# Fitting an antibody to a charged, tyrosine-rich surface

A protein surface that mixes tyrosines with lysine, arginine and glutamate poses an awkward chemical problem. Its rings offer area for nonpolar packing, but its charged groups are costly to remove from water unless they receive suitable partners. The site considered here, on a SpoIIAA-like protein from Ekhidna, spread such residues across a helix, strands and loops.

Target sequence: MQGLYTEIHNEKEIVVIDYSIVPHELEFDLMKYSLEYITKYERTSALVLEIISRVKLKQEILDYFPQYFDEIKGHVKRWGSVGFGKLIFKEMIDTKLITPRPGENRNIDWFETKEEALEFLIQDYQ

The binder was an antibody Fv with this starting sequence: VH: QVQLVQSGAEVKKPGASVKVSCKASGYTFTDFFIHWVRQAPGQGLEWMGYIYPEDGETKYNEKFKGKATMTSDTSASTAYMELSSLRSDDTAVYYCARIREGGPGTFYYWGQGTTVTVSS VL: DIVMTQSPSTLSASVGDRVTITCKASQSIYFFVAWYQQKPGKAPKLLISDASKLQSGVPSRFSGSGSGTEFTLTISSLQPDDFATYFCQQYYTISTTFGQGTKLEIK

Modelled complex:
Amino acid sequence: MQGLYTEIHNEKEIVVIDYSIVPHELEFDLMKYSLEYITKYERTSALVLEIISRVKLKQEILDYFPQYFDEIKGHVKRWGSVGFGKLIFKEMIDTKLITPRPGENRNIDWFETKEEALEFLIQDYQ
Amino acid sequence: QVQLVQSGAEVKKPGASVKVSCKASGYTFTDFFIHWVRQAPGQGLEWMGYIYPEDGETKYNEKFKGKATMTSDTSASTAYMELSSLRSDDTAVYYCARIREGGPGTFYYWGQGTTVTVSS
Amino acid sequence: DIVMTQSPSTLSASVGDRVTITCKASQSIYFFVAWYQQKPGKAPKLLISDASKLQSGVPSRFSGSGSGTEFTLTISSLQPDDFATYFCQQYYTISTTFGQGTKLEIK
């Protein structure tokens, strides 16, 4: 589906969920498609880059996000969001819609640039 | 660099058991499943199951339940697969395999294979 | 279990030929298909994931296509290094399964 693809960075495979290249009417379809795709990953194995370039997402996406994330988070090693989603992403963490992995600094974070998010996603543990 | 190095070839009699090892290096052993795949002579590939070294979780292909036992030793970065009550149709090459970092359920890294021969 | 059926079982071809190998799934598996190459005495090598995603370092003459139940691996201009056995894999379910293999032989 348009908006879901993979990239190789530093020999690591990154799943990209790119809302910036799909029409508004397909945003929820992209969300559902990414759920189907990522839930086929082994536990704690996916490296996910989410690109949000628009000021406002559809309300149905925001309403569905808690269930979406509960289903997908067990498959994710690291999740990095880019774009206007910083305050929304922080709110989701603060309200426990997104739960960081125990014993790690943070496996889910927000970034101003794609390059920063990629650096986070491809890092080895220190 | 990621490497999976398996134990050497084994020749066994029917009824015996064998334990194949798969030593991992070049990555954090507990971060990834180790899958086991068998290939009988002149045949295709069969997925046998996996172990997740982080917590010891296993899943077996139903065909191999009761035949195969998968374990790991995190201090040695080594996965094991034991085959019990060996029969001649257990003669095969056995591989361990792992996904690419961040990849889907596809096997990017493979051990060199361990040939197990069961003959009377 | 999801059955993956490959055809043909053996394929004879010459250097420079275009060859196509087909894999059919017993149910829809969307695009969750990989292709592997295996040479005698060697472990399999991953060529393609997600039906069409070429792996790094794999020559561009290899391509994959399909979705749902029917998938193809195509080699656009066969090279001497390409004579091997090829396997498809479904990973739509945790109990992943492979096709029976296609042996590509020199004509």

Heavy and light chain residues carry the prefixes H: and L:, and target residues have no prefix. Numbering is sequential along each chain and follows no antibody convention. All structures and binding outcomes were computed, and none was checked by experiment.

In the starting model, the light chain lay against the target's helical residues Y33, Y37 and K40. The heavy chain surrounded the loop residues E42 and R43, while its third complementarity-determining region, CDR-H3, reached the strand bearing K12 and E13. Each variant was built from, and compared with, the best design up to that point, called the template.

## The light chain and the target helix

The first variant carried L:F31I, and the predicted change in binding was an increase. In CDR-L1, the phenylalanine had packed against Y33 and Y37, whereas isoleucine only grazed Y33. Elsewhere, L:K53 gained a hydrogen bond to T6. The smaller side chain may have let the light chain settle more favorably, despite the loss of direct packing. This variant became the template.

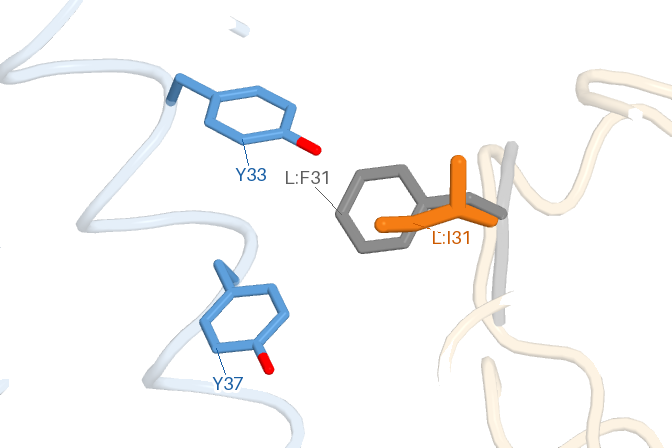
The L:F31I edit beside Y33 and Y37, with the old side chain in gray, the new one in orange and target residues in blue. Throughout, dashed lines are the polar contacts of just the one model drawn; the text goes by what most predictions agree on, which may be fewer bonds.

Introducing H:G103K and L:D50M together greatly decreased the predicted affinity. H:G103 in CDR-H3 had brushed E13 and Y41, while L:D50 in CDR-L2 had packed against Y37 and hydrogen-bonded to it, close to the like charge of E13. The variant could not be placed reliably on the target. Methionine may have sacrificed the hydrogen bond, or lysine may have crowded the loop, but their effects could not be separated. Neither edit was kept.

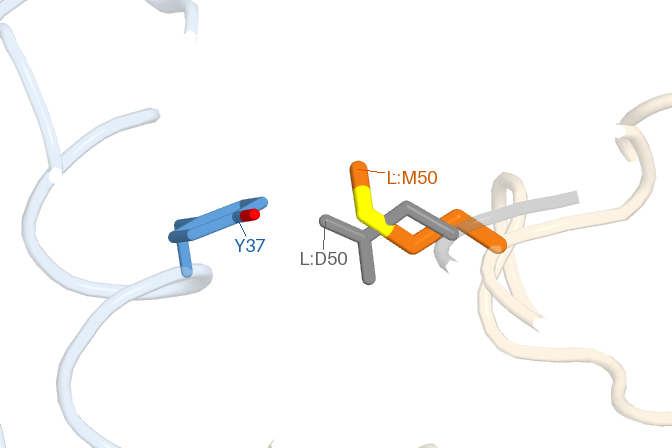
The L:D50M edit and target residue Y37.

The complex bearing L:D50E alone was predicted to be far looser than that of the template. Glutamate preserved the hydrogen bond and packing with Y37, as well as the proximity to E13, so the contacts did not explain the loss. Its extra methylene may have made the same interactions possible only with strain. Aspartate was retained.

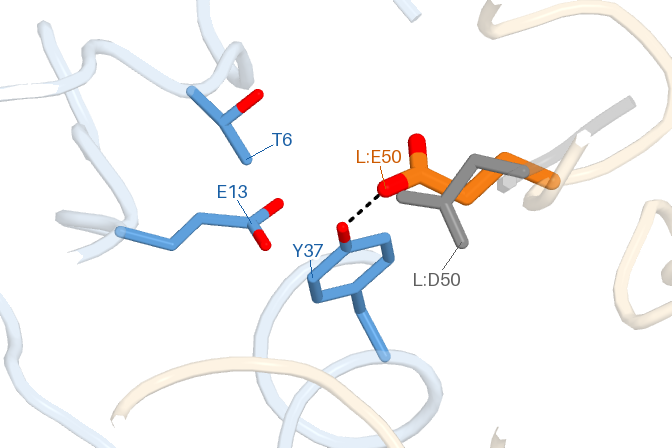
The L:D50E edit with target residues T6, E13 and Y37.

Following L:Y91L, the modelled complex was much less stable, and the edit was dropped. This CDR-L3 tyrosine had made only marginal contact with K40, yet the leucine variant had no dependable binding orientation. Aromatic residues here often support neighboring antibody loops, so the ring may have helped to shape the binding surface from within.

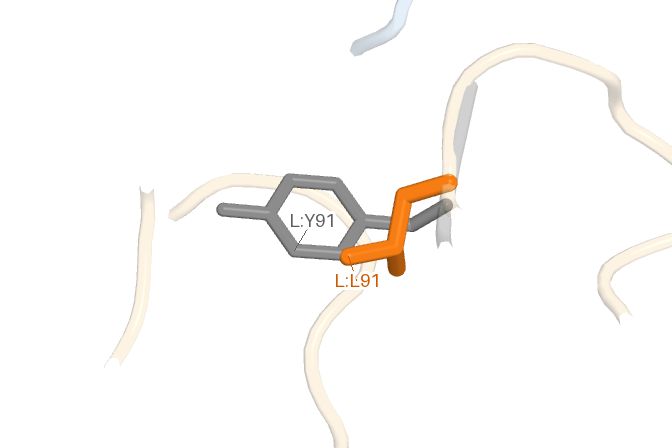
The L:Y91L edit, with no target residue near enough to be drawn.

The L:Y30S variant was predicted to be a better binder than the template. The CDR-L1 tyrosine had rested against Y33, while serine made only a glancing contact with E36. As at the adjacent position, giving up an aromatic contact was favorable, suggesting that bulk in this part of the loop hindered the fit against the helix. L:Y30S joined L:F31I in the template.

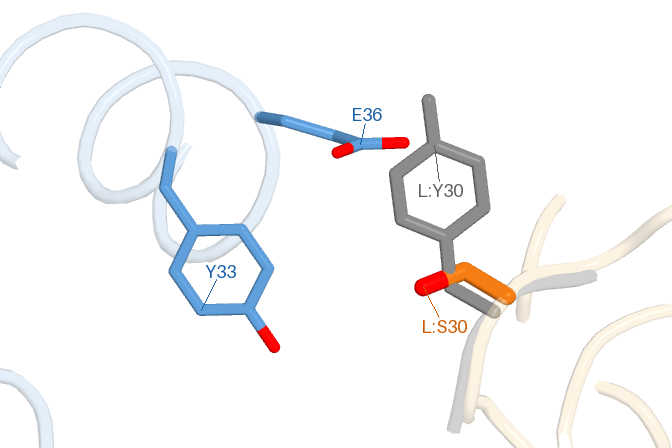
The L:Y30S edit with target residues Y33 and E36.

## CDR-H3 and the neighboring loops

With H:R100P and H:E101G, the complex seemed far more loosely bound in the prediction. In the template, H:R100 lightly touched I8, E11 and E13. H:E101 packed against K12, formed salt bridges with K12 and K77, and shared a backbone hydrogen bond with E13, although it also lay near the negative charge of D124. No trustworthy arrangement emerged for the variant. Proline restricts a backbone and glycine frees it, so the pair may have disturbed the loop's alignment with the strand, besides removing side chain contacts. Both edits were discarded.

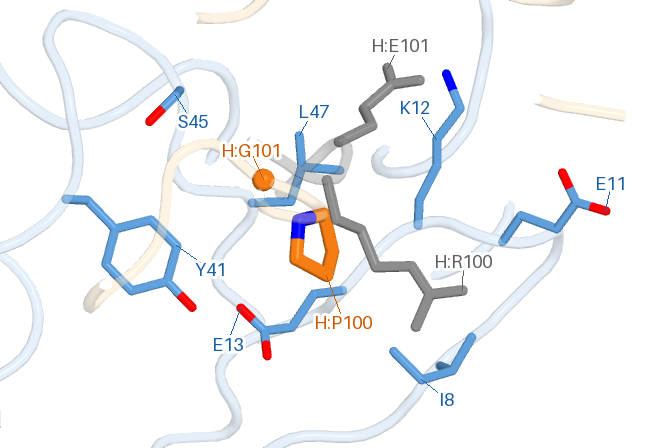
The H:R100P and H:E101G edits with target residues including I8, E11, K12 and E13.

For L:F32I, the computed change in binding was a decrease. The phenylalanine had packed against both Y37 and K40, but isoleucine kept only the contact with Y37, and L:Y92 lost a backbone hydrogen bond to K40. Unlike the two rings preceding it in CDR-L1, this one appeared to supply useful reach along the helix, and it stayed in the template.

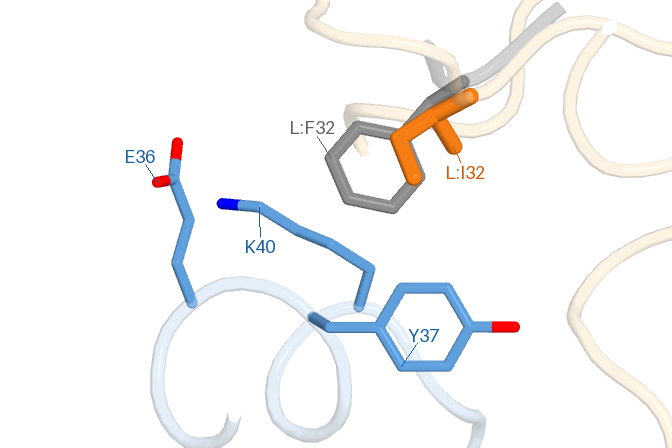
The L:F32I edit with target residues E36, Y37 and K40.

Introducing H:R100Y and L:D50G sharply lowered the expected affinity, leaving the template unchanged. The arginine had skirted I8, E11 and E13, and the aspartate had provided packing and a hydrogen bond to Y37. The variant's position was too uncertain for new contacts to be assigned. Losing a positive charge near the glutamates or losing the partner for Y37 could each have contributed, and the latter would agree with the earlier replacements of L:D50.

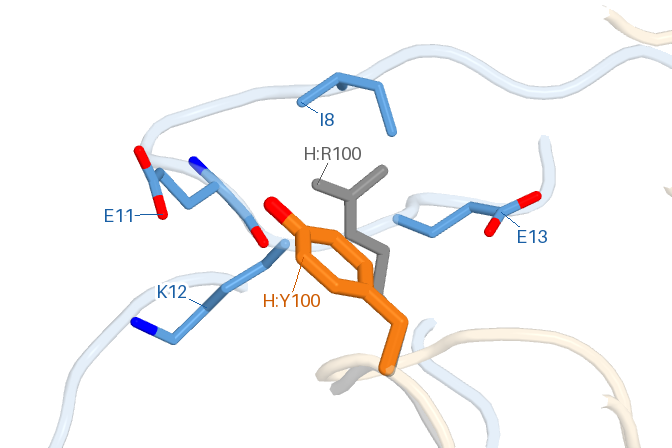
The H:R100Y edit, laid onto the template's pose, with target residues I8, E11, K12 and E13.

The complex bearing H:E57D and H:G102E was predicted to be much looser than that of the template. H:E57 in CDR-H2 had formed a salt bridge with R43, and H:G102 had lain in light contact with E13, Y41, S45 and L47. The model gave no clear placement for this variant. The shorter aspartate might have reached R43 poorly, while the new glutamate might have added crowding and repulsion near E13. Neither edit was carried forward.

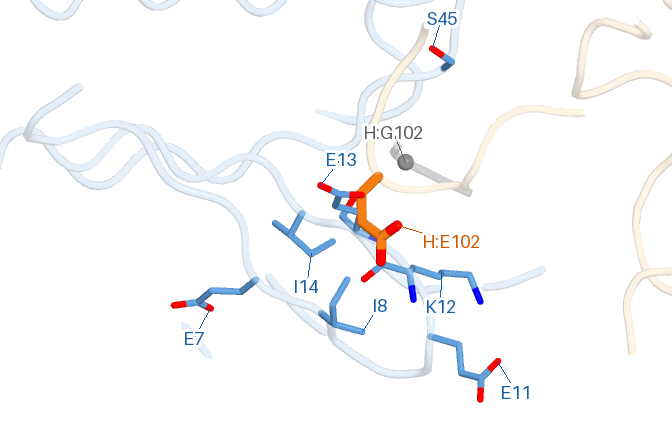
The H:G102E edit, superimposed on the template's pose, with target residues including K12, E13 and S45.

Following the single edit H:G102H, the computed complex was far less stable. Histidine made closer contacts than glycine had, packing against K12, L47 and K77 and hydrogen-bonding to the backbone of S45. H:G105 also gained a backbone hydrogen bond with K40, and L:F32 gained packing with E36. However, H:D31 lost its salt bridge to K77, and H:E101 lost both its packing with K12 and its backbone bond with E13. The ring apparently made room for itself by displacing more valuable interactions, and glycine was retained.

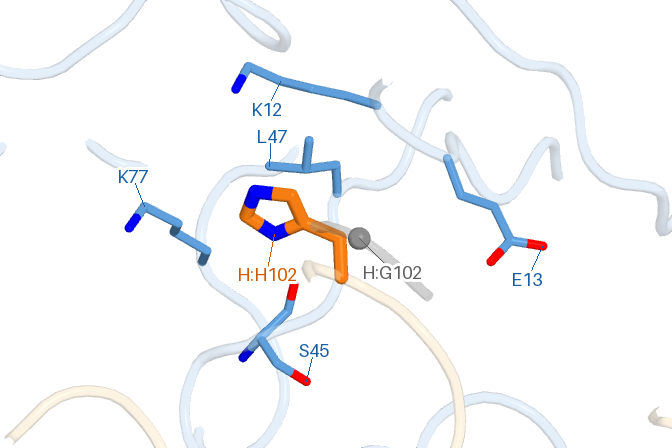
The H:G102H edit with target residues K12, E13, S45, L47 and K77.

## Around the target's E42 loop and chain end

The variant combining H:F33Q and H:T106V was predicted to be about as good a binder as the template. In CDR-H1, phenylalanine had packed against E42 and R43, whereas glutamine packed only against E42. Neither threonine nor valine at H:106 made steady contact with the target. The ring's contact with R43 therefore seemed dispensable, although compensation between the edits could not be excluded. The template stayed as it was.

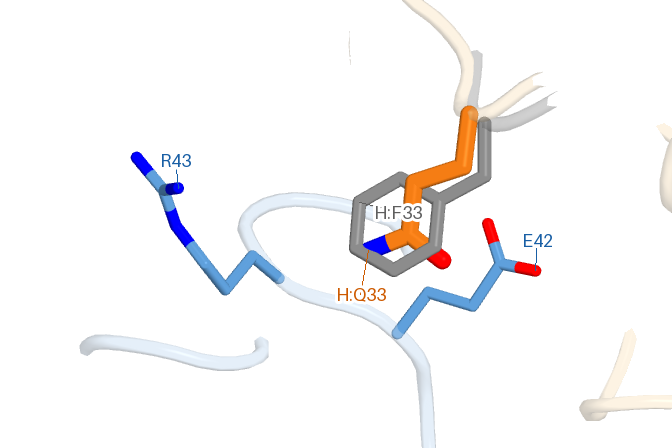
The H:F33Q edit with target residues E42 and R43.

With H:F33Q and L:Y92D, the modelled complex seemed about as tightly bound as before. Glutamine again kept only the E42 contact, and H:E54 gained a salt bridge with R43. In CDR-L3, aspartate replaced the tyrosine's packing against K40 with a salt bridge and preserved the backbone hydrogen bond. Exposed ion pairs compete with water, which may explain why they brought no net advantage. These edits were not adopted.

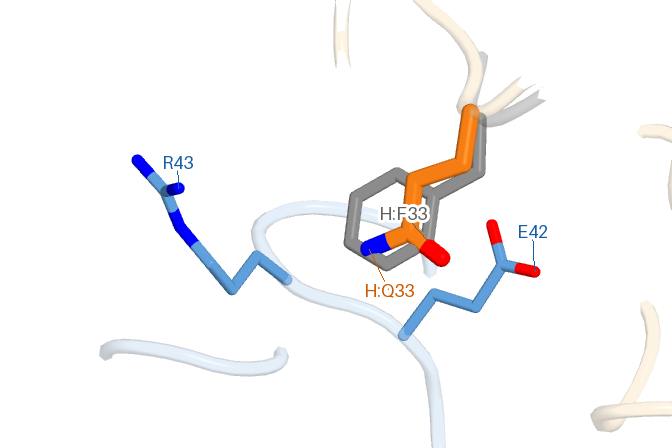
Target residues E42 and R43 beside the H:F33Q edit.

For H:E101A together with H:G105R, the predicted change in binding was an increase. Alanine gave up the packing with K12 and the salt bridges to K12 and K77, but kept the backbone bond with E13 and removed the like charge near D124. It also packed against Y125 and Q126 at the end of the target chain, as H:F32 now did, while H:Y27 gained contact with Q126. At H:105, where glycine had no lasting contact, arginine hydrogen-bonded to the backbone of K40 and lay against E42. Relief of repulsion, packing at the chain end and the arginine's contacts were all plausible contributors, so neither edit could be credited alone. Both entered the template.

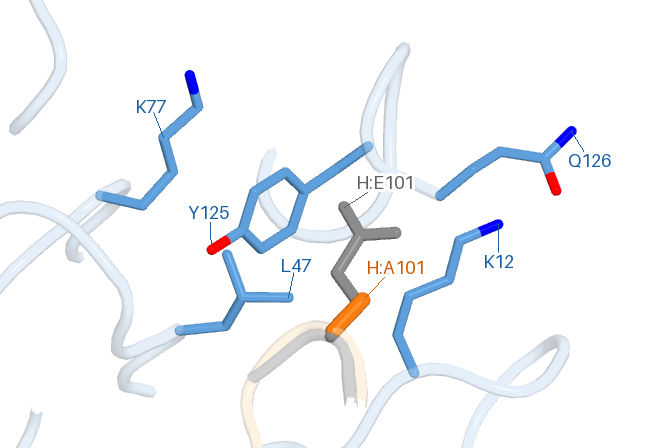
The H:E101A edit with target residues K12, L47, K77, Y125 and Q126.

Introducing H:F33Q and L:Y92D into this new template left its predicted affinity essentially unchanged. Glutamine retained packing with E42 but not R43, and aspartate traded packing against K40 for a salt bridge and a backbone hydrogen bond. H:R105 gained packing with Y41, while L:K53 lost its bond to the backbone of T6. The gains and losses appeared to balance, and the pair was set aside.

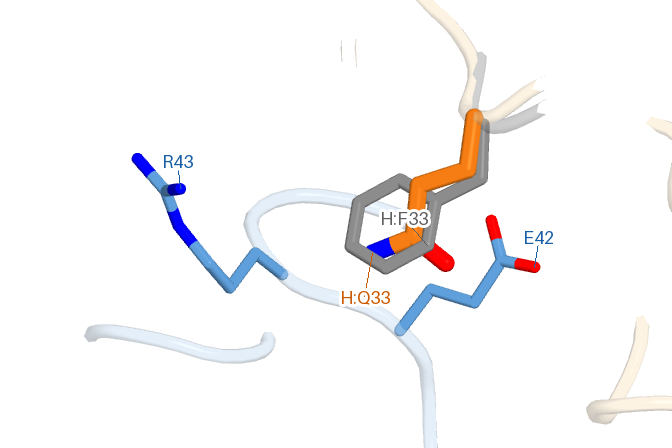
The H:F33Q edit shown against target residues E42 and R43.

## The interface as a whole

The best design carried L:Y30S, L:F31I, H:E101A and H:G105R. It was predicted to bind far better than the starting design, and its interface was modelled with confidence.

Its sequence was: VH: QVQLVQSGAEVKKPGASVKVSCKASGYTFTDFFIHWVRQAPGQGLEWMGYIYPEDGETKYNEKFKGKATMTSDTSASTAYMELSSLRSDDTAVYYCARIRAGGPRTFYYWGQGTTVTVSS VL: DIVMTQSPSTLSASVGDRVTITCKASQSISIFVAWYQQKPGKAPKLLISDASKLQSGVPSRFSGSGSGTEFTLTISSLQPDDFATYFCQQYYTISTTFGQGTKLEIK

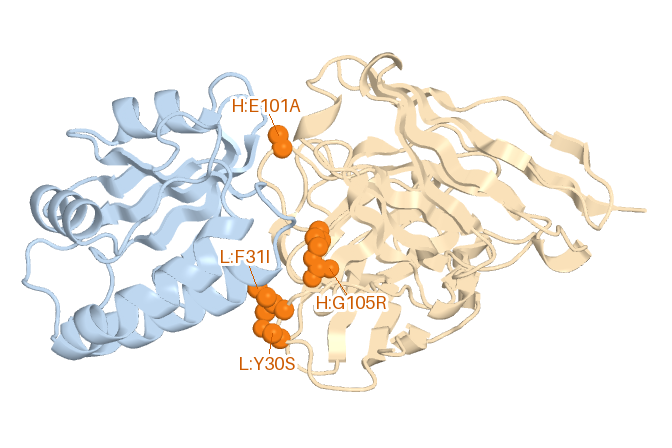
The whole final complex, with the target in pale blue, the binder in pale orange and side chains that differ from the start as orange spheres.

Along the target helix, the predictions favored smaller side chains at L:30 and L:31, an aromatic ring at L:32 spanning Y37 and K40, and the short aspartate at L:50 bonded to Y37, with L:K53 holding T6 nearby. The target's charged loop residues were met by polar partners: H:D55 and H:E57 for R43, H:D31 for K77, and H:H35 for E42. In CDR-H3, the favored combination paired H:R100 with E11, kept glycine at H:102, and placed arginine at H:105 beside K40 and E42. It also had alanine at H:101, bonded through its backbone to E13 and packed against Y125 and Q126.

Positions H:33 and L:92 tolerated the polar replacements tried, without predicted benefit. The predictions disfavored lengthening L:D50, replacing the rings of L:F32 or L:Y91 with branched aliphatic groups, and adding bulk at H:102. Less certainly, because the edits came in pairs, they also argued against replacing H:R100 or H:G103. Overall, they favored a binder that preserved its backbone pairing with the target strand and added contacts only where there was room for them.